# Designing a minibinder against a Microbacterium VapC toxin

The target was a toxin-antitoxin system VapC family ribonuclease toxin from an unclassified Microbacterium.

Target sequence: MTQSVLLDVNVLLALSCDAHEHHERAHARFAHIDSWSTTPITELGLLRLMMTPAVMGRTVSASAARAQVKALRSADGWSWVADDVSPAEWGAGGYALRGRRQVTDLQLVNLAARHECVLATFDDGIRHGLRPKERAVVDVWD

Starting binder: MEKRLENLVKNAKNPEEIKMIEKLRKLLEKMKKVGKKSAKYYYYYFGFMFLIQLAEEEIEEYQKQ

Backbone model:
């Protein structure tokens, strides 16, 4: 069974926005992935970012943002990762939680661990709260 | 995808809309050239799917006026 790559919000945005600083890098890495996933957190995050004019450099309607999420889900190799981990039960990183900005990151890490995925992200900060053995769940794209 | 692009071509009237359609044609041509088995297919596909939705909203909104 091929291990799926759970794409963080910043990767989904980079794939979708041709003006994004990581657009080319995201696609270069995506090109080598056979199985990849989204989850409610990453899809909602993409939706919010695409509807933020400062992020996209233009106004994007809710309909256009939703259509992009649909287009992503229609691509070969996509699978759904259910958001089925409680923060009360985090196995990775919860003991080192320090700020509210880490909560979404840790939820994604724990979802990736539970669903036997690797979390792909451009944000190297995600690894800072993880023990060395836990960091294997995160693939920081550079 | 081809049918949606054909509908836009029928309704486009200004230079900005025509420019969007030219970009869409190039993306579709590149998708066809590389094929669905190519890793580059989705590079063009995600761009096409976003741009075509934007173009439809602009052109359909214009037609309602």
């Amino acid at each position: 069974m091929t291990q799926s790559v759970l794409l963080d919000v910043n990767v989904l945005l980079a794939l979708s926005c041709d003006a994004h600083e990581h657009h080319e890098r995201a696609h270069a890495r995506f090109a080598h992935i056979d199985s990849w996933s989204t989850t409610p957190i990453t899809e909602l995050g993409l939706l919010r970012l695409m509807m933020t004019p400062a992020v996209m450099g233009r106004t994007v309607s809710a309909s256009a943002a939703r259509a992009q999420v649909k287009a992503l889900r229609s691509a070969d190799g996509w699978s759904w990762v259910a958001d089925d981990v409680s923060p009360a039960e985090w196995g990775a990183g919860g003991y080192a939680l320090r700020g509210r900005r880490q909560v979404t990151d840790l939820q994604l890490v724990n979802l990736a661990a539970r669903h036997e995925c690797v979390l792909a992200t451009f944000d190297d900060g995600i690894r800072h709260g993880l023990r060395p053995k836990e960091r294997a769940v995160v693939d920081v794209w550079d | 995808m081809e049918k949606r692009l054909e509908n836009l071509v029928k309704n486009a009237k200004n230079p900005e809309e025509i420019k969007m359609i030219e970009k869409l044609r190039k993306l579709l041509e590149k998708m066809k050239k590389v094929g669905k088995k190519s890793a580059k297919y989705y590079y063009y596909y995600f761009g096409f799917m976003f741009l075509i939705q934007l173009a439809e909203e602009e052109i359909e909104e214009y037609q309602k006026q």

The structures and binding outcomes described here are all predictions, with no experimental measurements behind them.

## Along the binder's third helix

The first variant, L54E, replaced a binder leucine that lay against target R58. It was predicted to bind far worse, with no reliable docked structure. Although glutamate could pair with arginine, leucine's nonpolar contact probably mattered more.

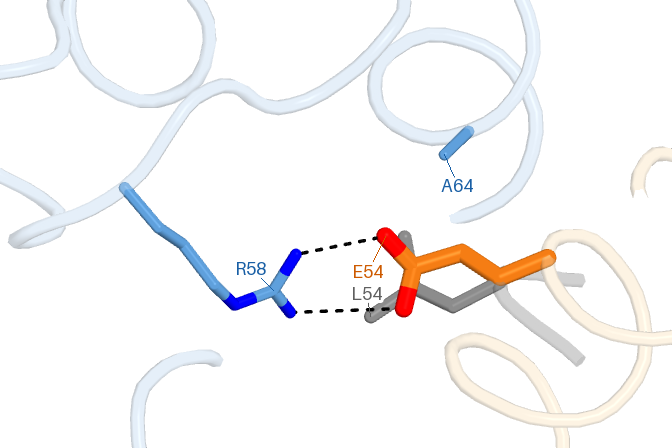
L54E near target R58 and A64, with the old side chain gray, the new one orange and target residues blue. Here and below, any dashes link polar atoms that lie close in one sampled model; the text goes by what most predictions agree on, which may be fewer bonds.

Binder E57 hydrogen-bonded to target S61 and the backbone of A64. E57L was predicted to weaken binding sharply, leaving the placement uncertain. A leucine side chain cannot accept hydrogen bonds, which likely explains the loss.

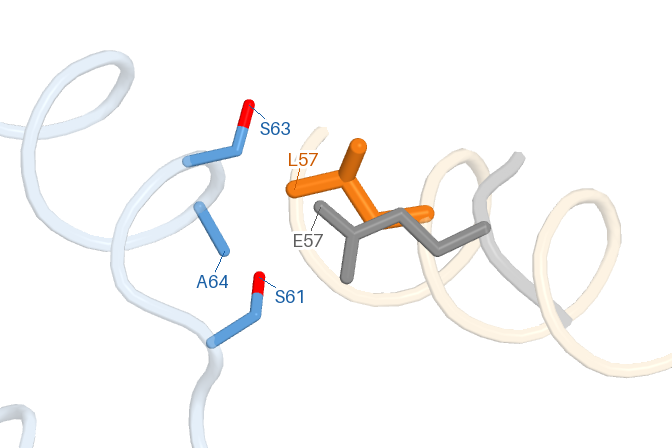
E57L beside target S61, S63 and A64.

A39S and M49Q together altered binder residues touching target A31 and A71, respectively. The pair was predicted to be tolerated, without clear gain, so the starting design remained the incumbent, the best so far. Both contacts persisted, suggesting room for polar side chains of similar shape.

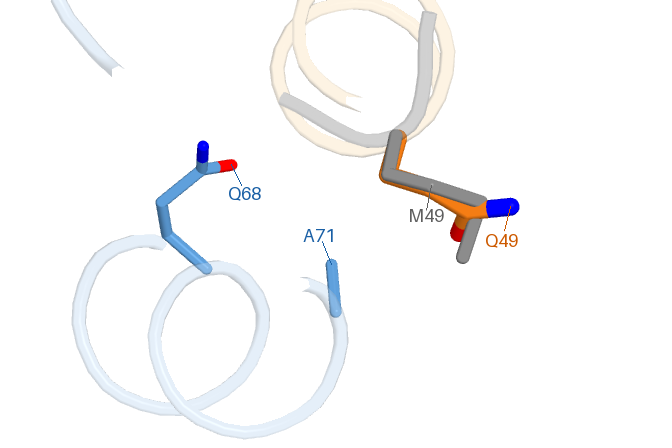
M49Q with target Q68 and A71.

Y43F removed the hydroxyl from a binder tyrosine that rested on target H23, E24 and H27 and hydrogen-bonded to E24. The change was predicted to be severely damaging. No dependable pose emerged despite the retained ring, pointing to the importance of the E24 bond.

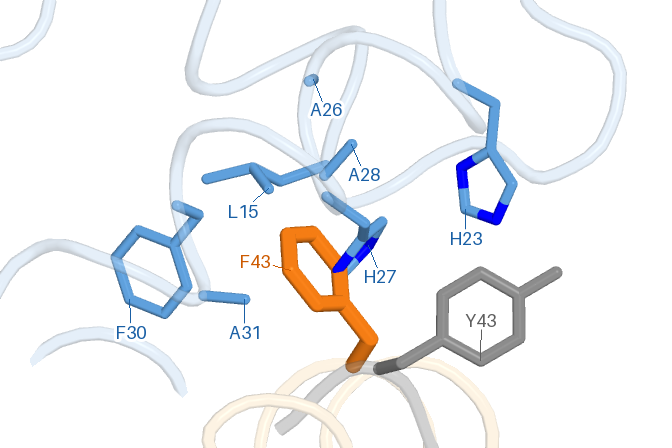
Y43F, overlaid on the incumbent's pose, near target H23, H27 and F30.

Y45W and F46W enlarged neighboring binder rings. Y45 touched target A71 and hydrogen-bonded to S74, while F46 nestled among target H27, F30, L72 and A75. Much weaker binding was predicted, and the complex could not be modelled confidently. Tryptophan may have been too bulky at either site.

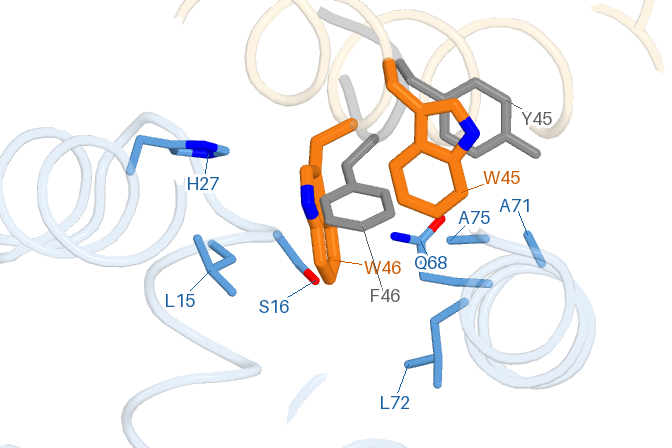
Y45W and F46W among target H27, A71, L72 and A75.

A39P put proline in place of the binder alanine touching target A31. This was predicted to be advantageous, and the variant became the incumbent. The contact was unchanged, so the benefit may have come from proline stiffening the backbone near the start of the helix.

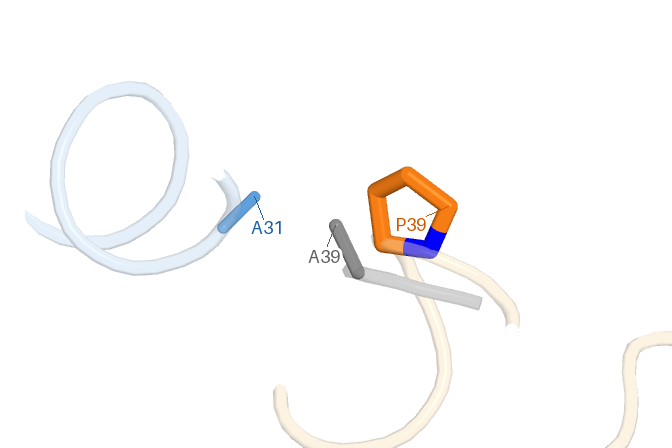
A39P next to target A31.

## The tyrosines and methionine facing the target's helices

Y43A and Y45A truncated the binder tyrosines bonded to target E24 and S74. The variant was predicted to bind worse. A43 reached only target H27, and A45 made no lasting contact. Nearby contacts shifted, with binder Y44 meeting target H27 and binder F46 leaving it for L15, but apparently did not compensate.

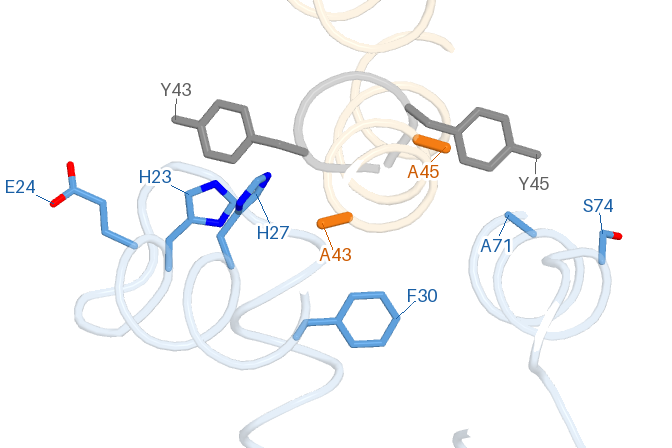
Y43A and Y45A with target H23, E24, H27, A71 and S74.

Y43L exchanged the binder ring lying across target H23, E24 and H27 for a branched side chain. It was predicted to weaken binding. Leucine kept the histidine contacts but lost E24, and a new salt bridge from binder K36 to target D76 did not make up the difference. The missing hydroxyl again seemed responsible, although the contacts did not explain why phenylalanine had fared worse still.

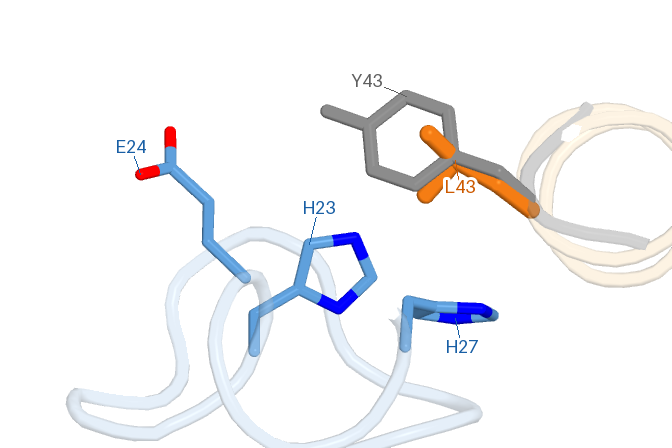
Y43L against target H23, E24 and H27.

M49L replaced the binder methionine resting on target A71. Binding was predicted to be far worse. Leucine still touched A71, but binder Y45 no longer did, and binder F50 lost a backbone hydrogen bond that it made to target Q68 in the incumbent. Since unbranched glutamine had been tolerated, leucine's branching may have disturbed the fit.

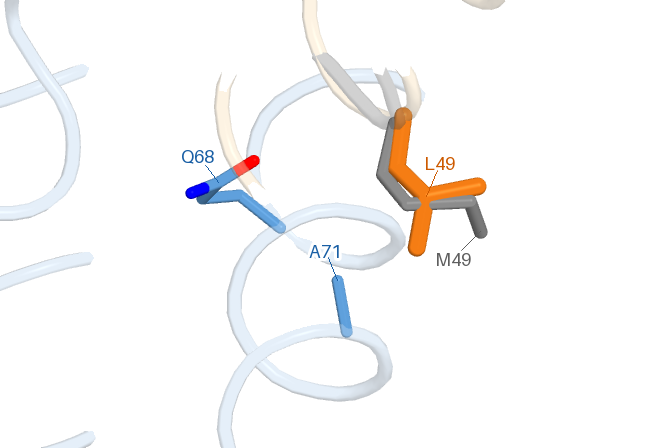
M49L near target Q68 and A71.

## The target's 58–61 loop and the patch around F30

E57A shortened the binder glutamate that hydrogen-bonded to target S61. This was predicted to be highly damaging, and no trustworthy complex resulted. Small alanine fared like leucine, implicating the lost polar group more than crowding.

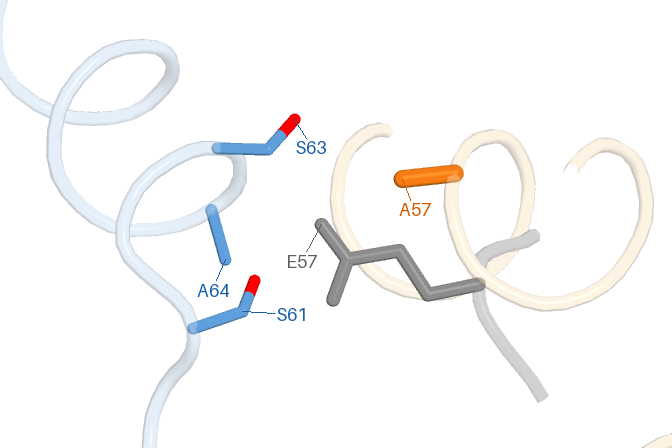
E57A beside target S61, S63 and A64.

Q53H and L54K changed binder Q53, which lay on target A64 and A67, and binder L54, which touched target R58. Together they were predicted to weaken binding greatly, leaving no credible pose. Lysine may have been repelled by the arginine, though histidine's share could not be separated.

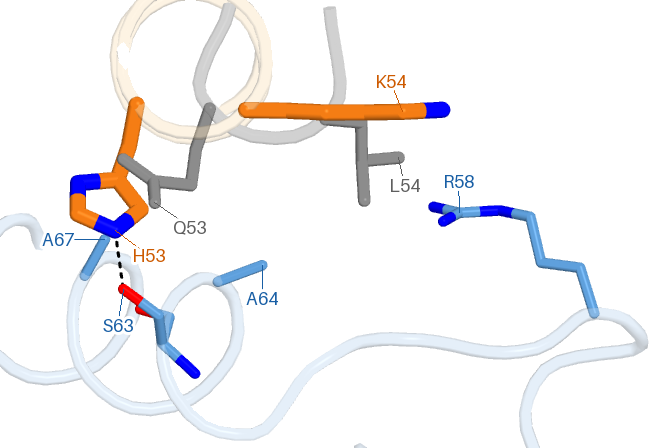
Q53H and L54K with target R58, A64 and A67.

Next came Y42E and Q53R. Binder Y42 touched target F30, A75 and D76, hydrogen-bonding to D76 and its backbone, while binder Q53 covered target A64 and A67. The variant was predicted to bind much worse and had no reliable placement. Glutamate would trade ring packing for a negative charge beside D76, though the long arginine might also have fitted poorly.

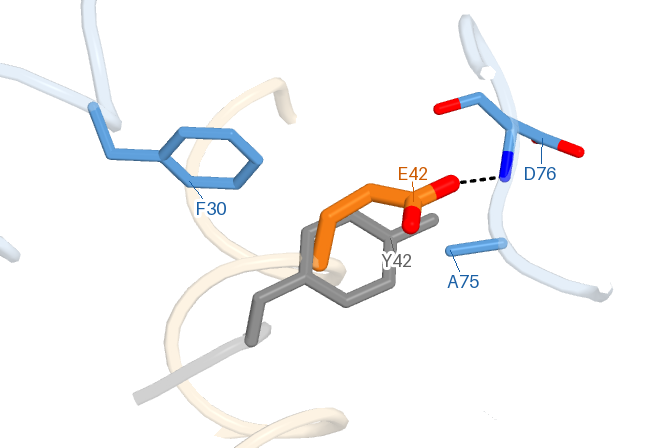
Y42E near target F30, A75 and D76.

F46V shrank a binder side chain surrounded by target H27, F30, A71, L72 and A75, at a position whose backbone bonded to target Q68. A steep loss of binding was predicted, with the pose unresolved. Valine probably left this largely nonpolar pocket underfilled, and it also suits helices poorly.

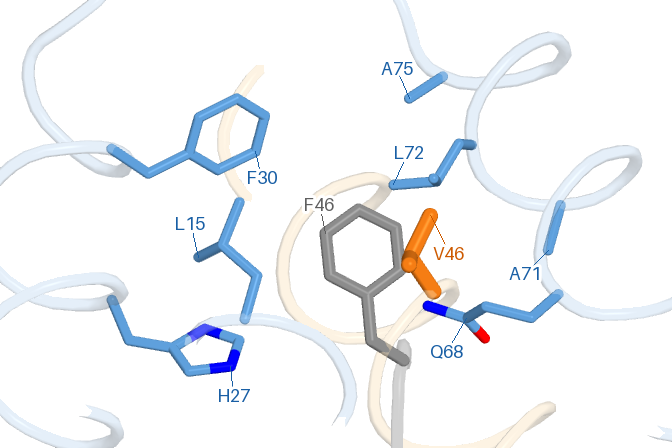
F46V among target H27, F30, Q68, L72 and A75.

E57N substituted a shorter, neutral amide for the binder carboxylate bonded to target S61. The change was predicted to be very damaging, and docking remained uncertain. Polarity alone seemed insufficient: the site probably needed glutamate's reach, its charge or both.

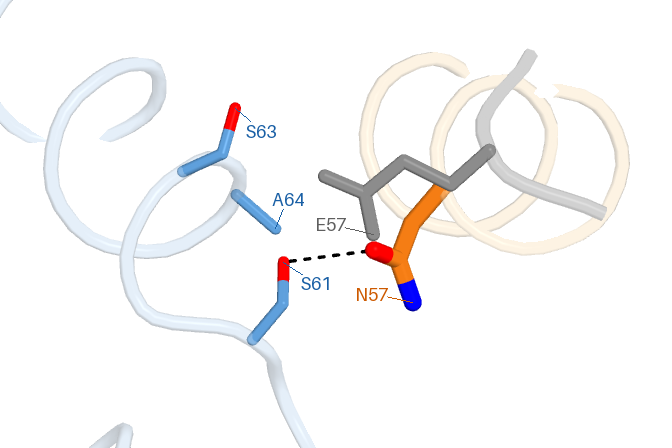
E57N alongside target S61, S63 and A64.

## Around target D18, M50 and R58

G47S added a side chain to a binder position with no persistent target contact. It was predicted to strengthen binding and joined A39P in the incumbent. Serine just grazed target D18 and H23, while binder F46 gained contact with target L15. Replacing flexible glycine may have steadied the helix.

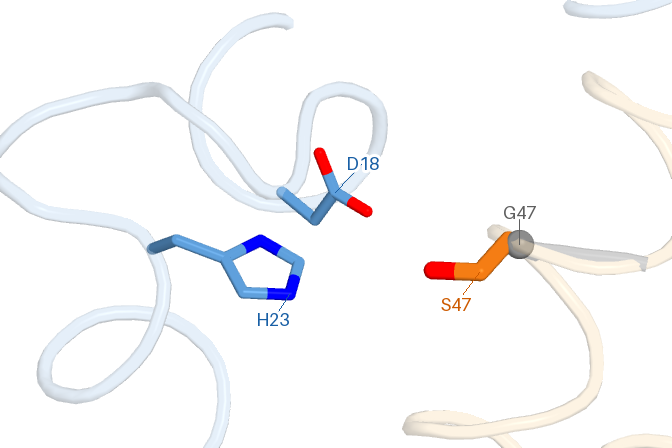
G47S near target D18 and H23.

Y43F was then paired with L54Y. Binder Y43 bonded to target E24 and touched H27, and binder L54 leaned on target R58. The combination was predicted to bind far worse, without a convincing pose. Y43F alone had been similarly damaging, so little could be learned about tyrosine at 54.

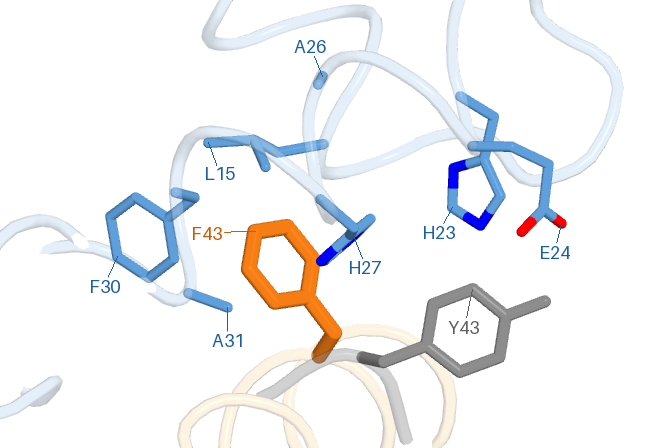
Y43F, overlaid on the incumbent's pose, near target H23, E24 and H27.

K30M altered a residue in the binder's second helix with no regular target contact, and F50L a binder ring lying on target M50, M56, V60 and Q68. The pair was predicted to be advantageous, and both were carried forward. Binder M30 still made no steady contact. Binder L50 retained target M50 and the backbone bond to Q68, and binder L54 now reached target V60. The smaller side chain may have let the helix settle, but neither change was tested alone.

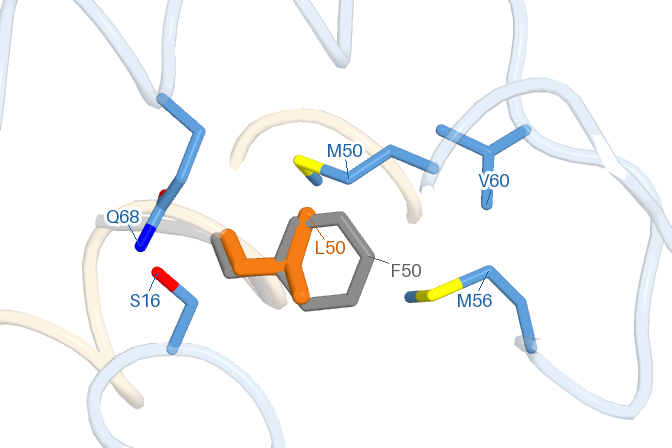
F50L with target M50, M56, V60 and Q68.

L27K, in the binder's second helix, and E58D, in its third, changed residues that had no stable contact with the target. This variant was predicted to bind better and replaced the incumbent. Binder K27 formed a salt bridge with target D18, binder D58 formed one with target R58, and binder S47 now rested on D18. Complementary charges likely helped, though their separate contributions were unknown.

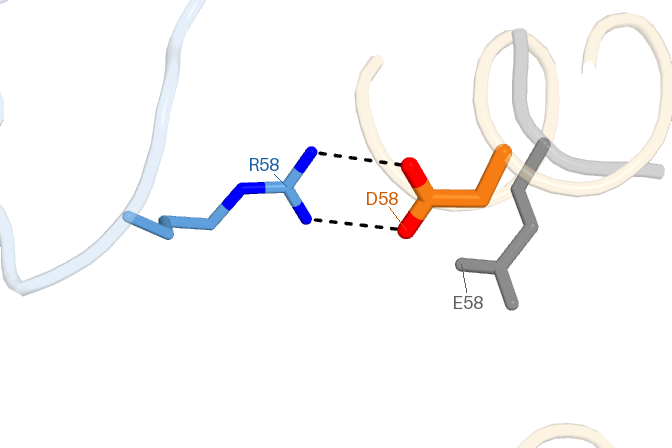
Binder E58D beside target R58.

## The complete interface

The best design carried L27K, K30M, A39P, G47S, F50L and E58D. It was predicted to bind far better than the starting binder, through a confidently modelled interface in which binder K23 also formed a salt bridge with target D18.

Final binder: MEKRLENLVKNAKNPEEIKMIEKLRKKLEMMKKVGKKSPKYYYYYFSFMLLIQLAEEDIEEYQKQ

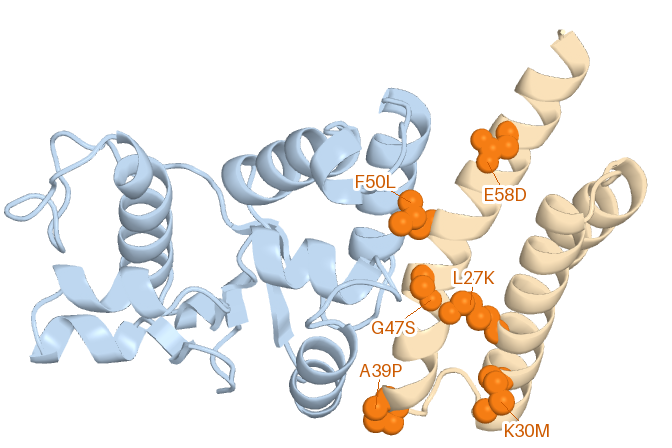
The final complex, with the target pale blue, the binder pale orange and side chains differing from the start as orange spheres.

The predictions favored a helix presenting well-fitted nonpolar side chains alongside specific hydrogen bonds. The best-supported needs were binder F46 against target L15, F30, L72 and A75, binder Y43 with its hydroxyl on target E24, binder E57 reaching target S61, and binder L54 against target R58 and V60. Binder Y42, Y45 and Q53 also seemed worth keeping, although they were only changed in combinations.

Around that core, the models favored proline at binder position 39, serine at 47, an unbranched side chain at 49 and, with less certainty, leucine at 50. They also favored lysine facing target D18 and aspartate at binder position 58 facing target R58. They argued against removing the hydroxyl at 43, shrinking 46, putting tryptophans at 45 and 46 together, placing leucine at 49 or a charge at 54, and giving up glutamate at 57.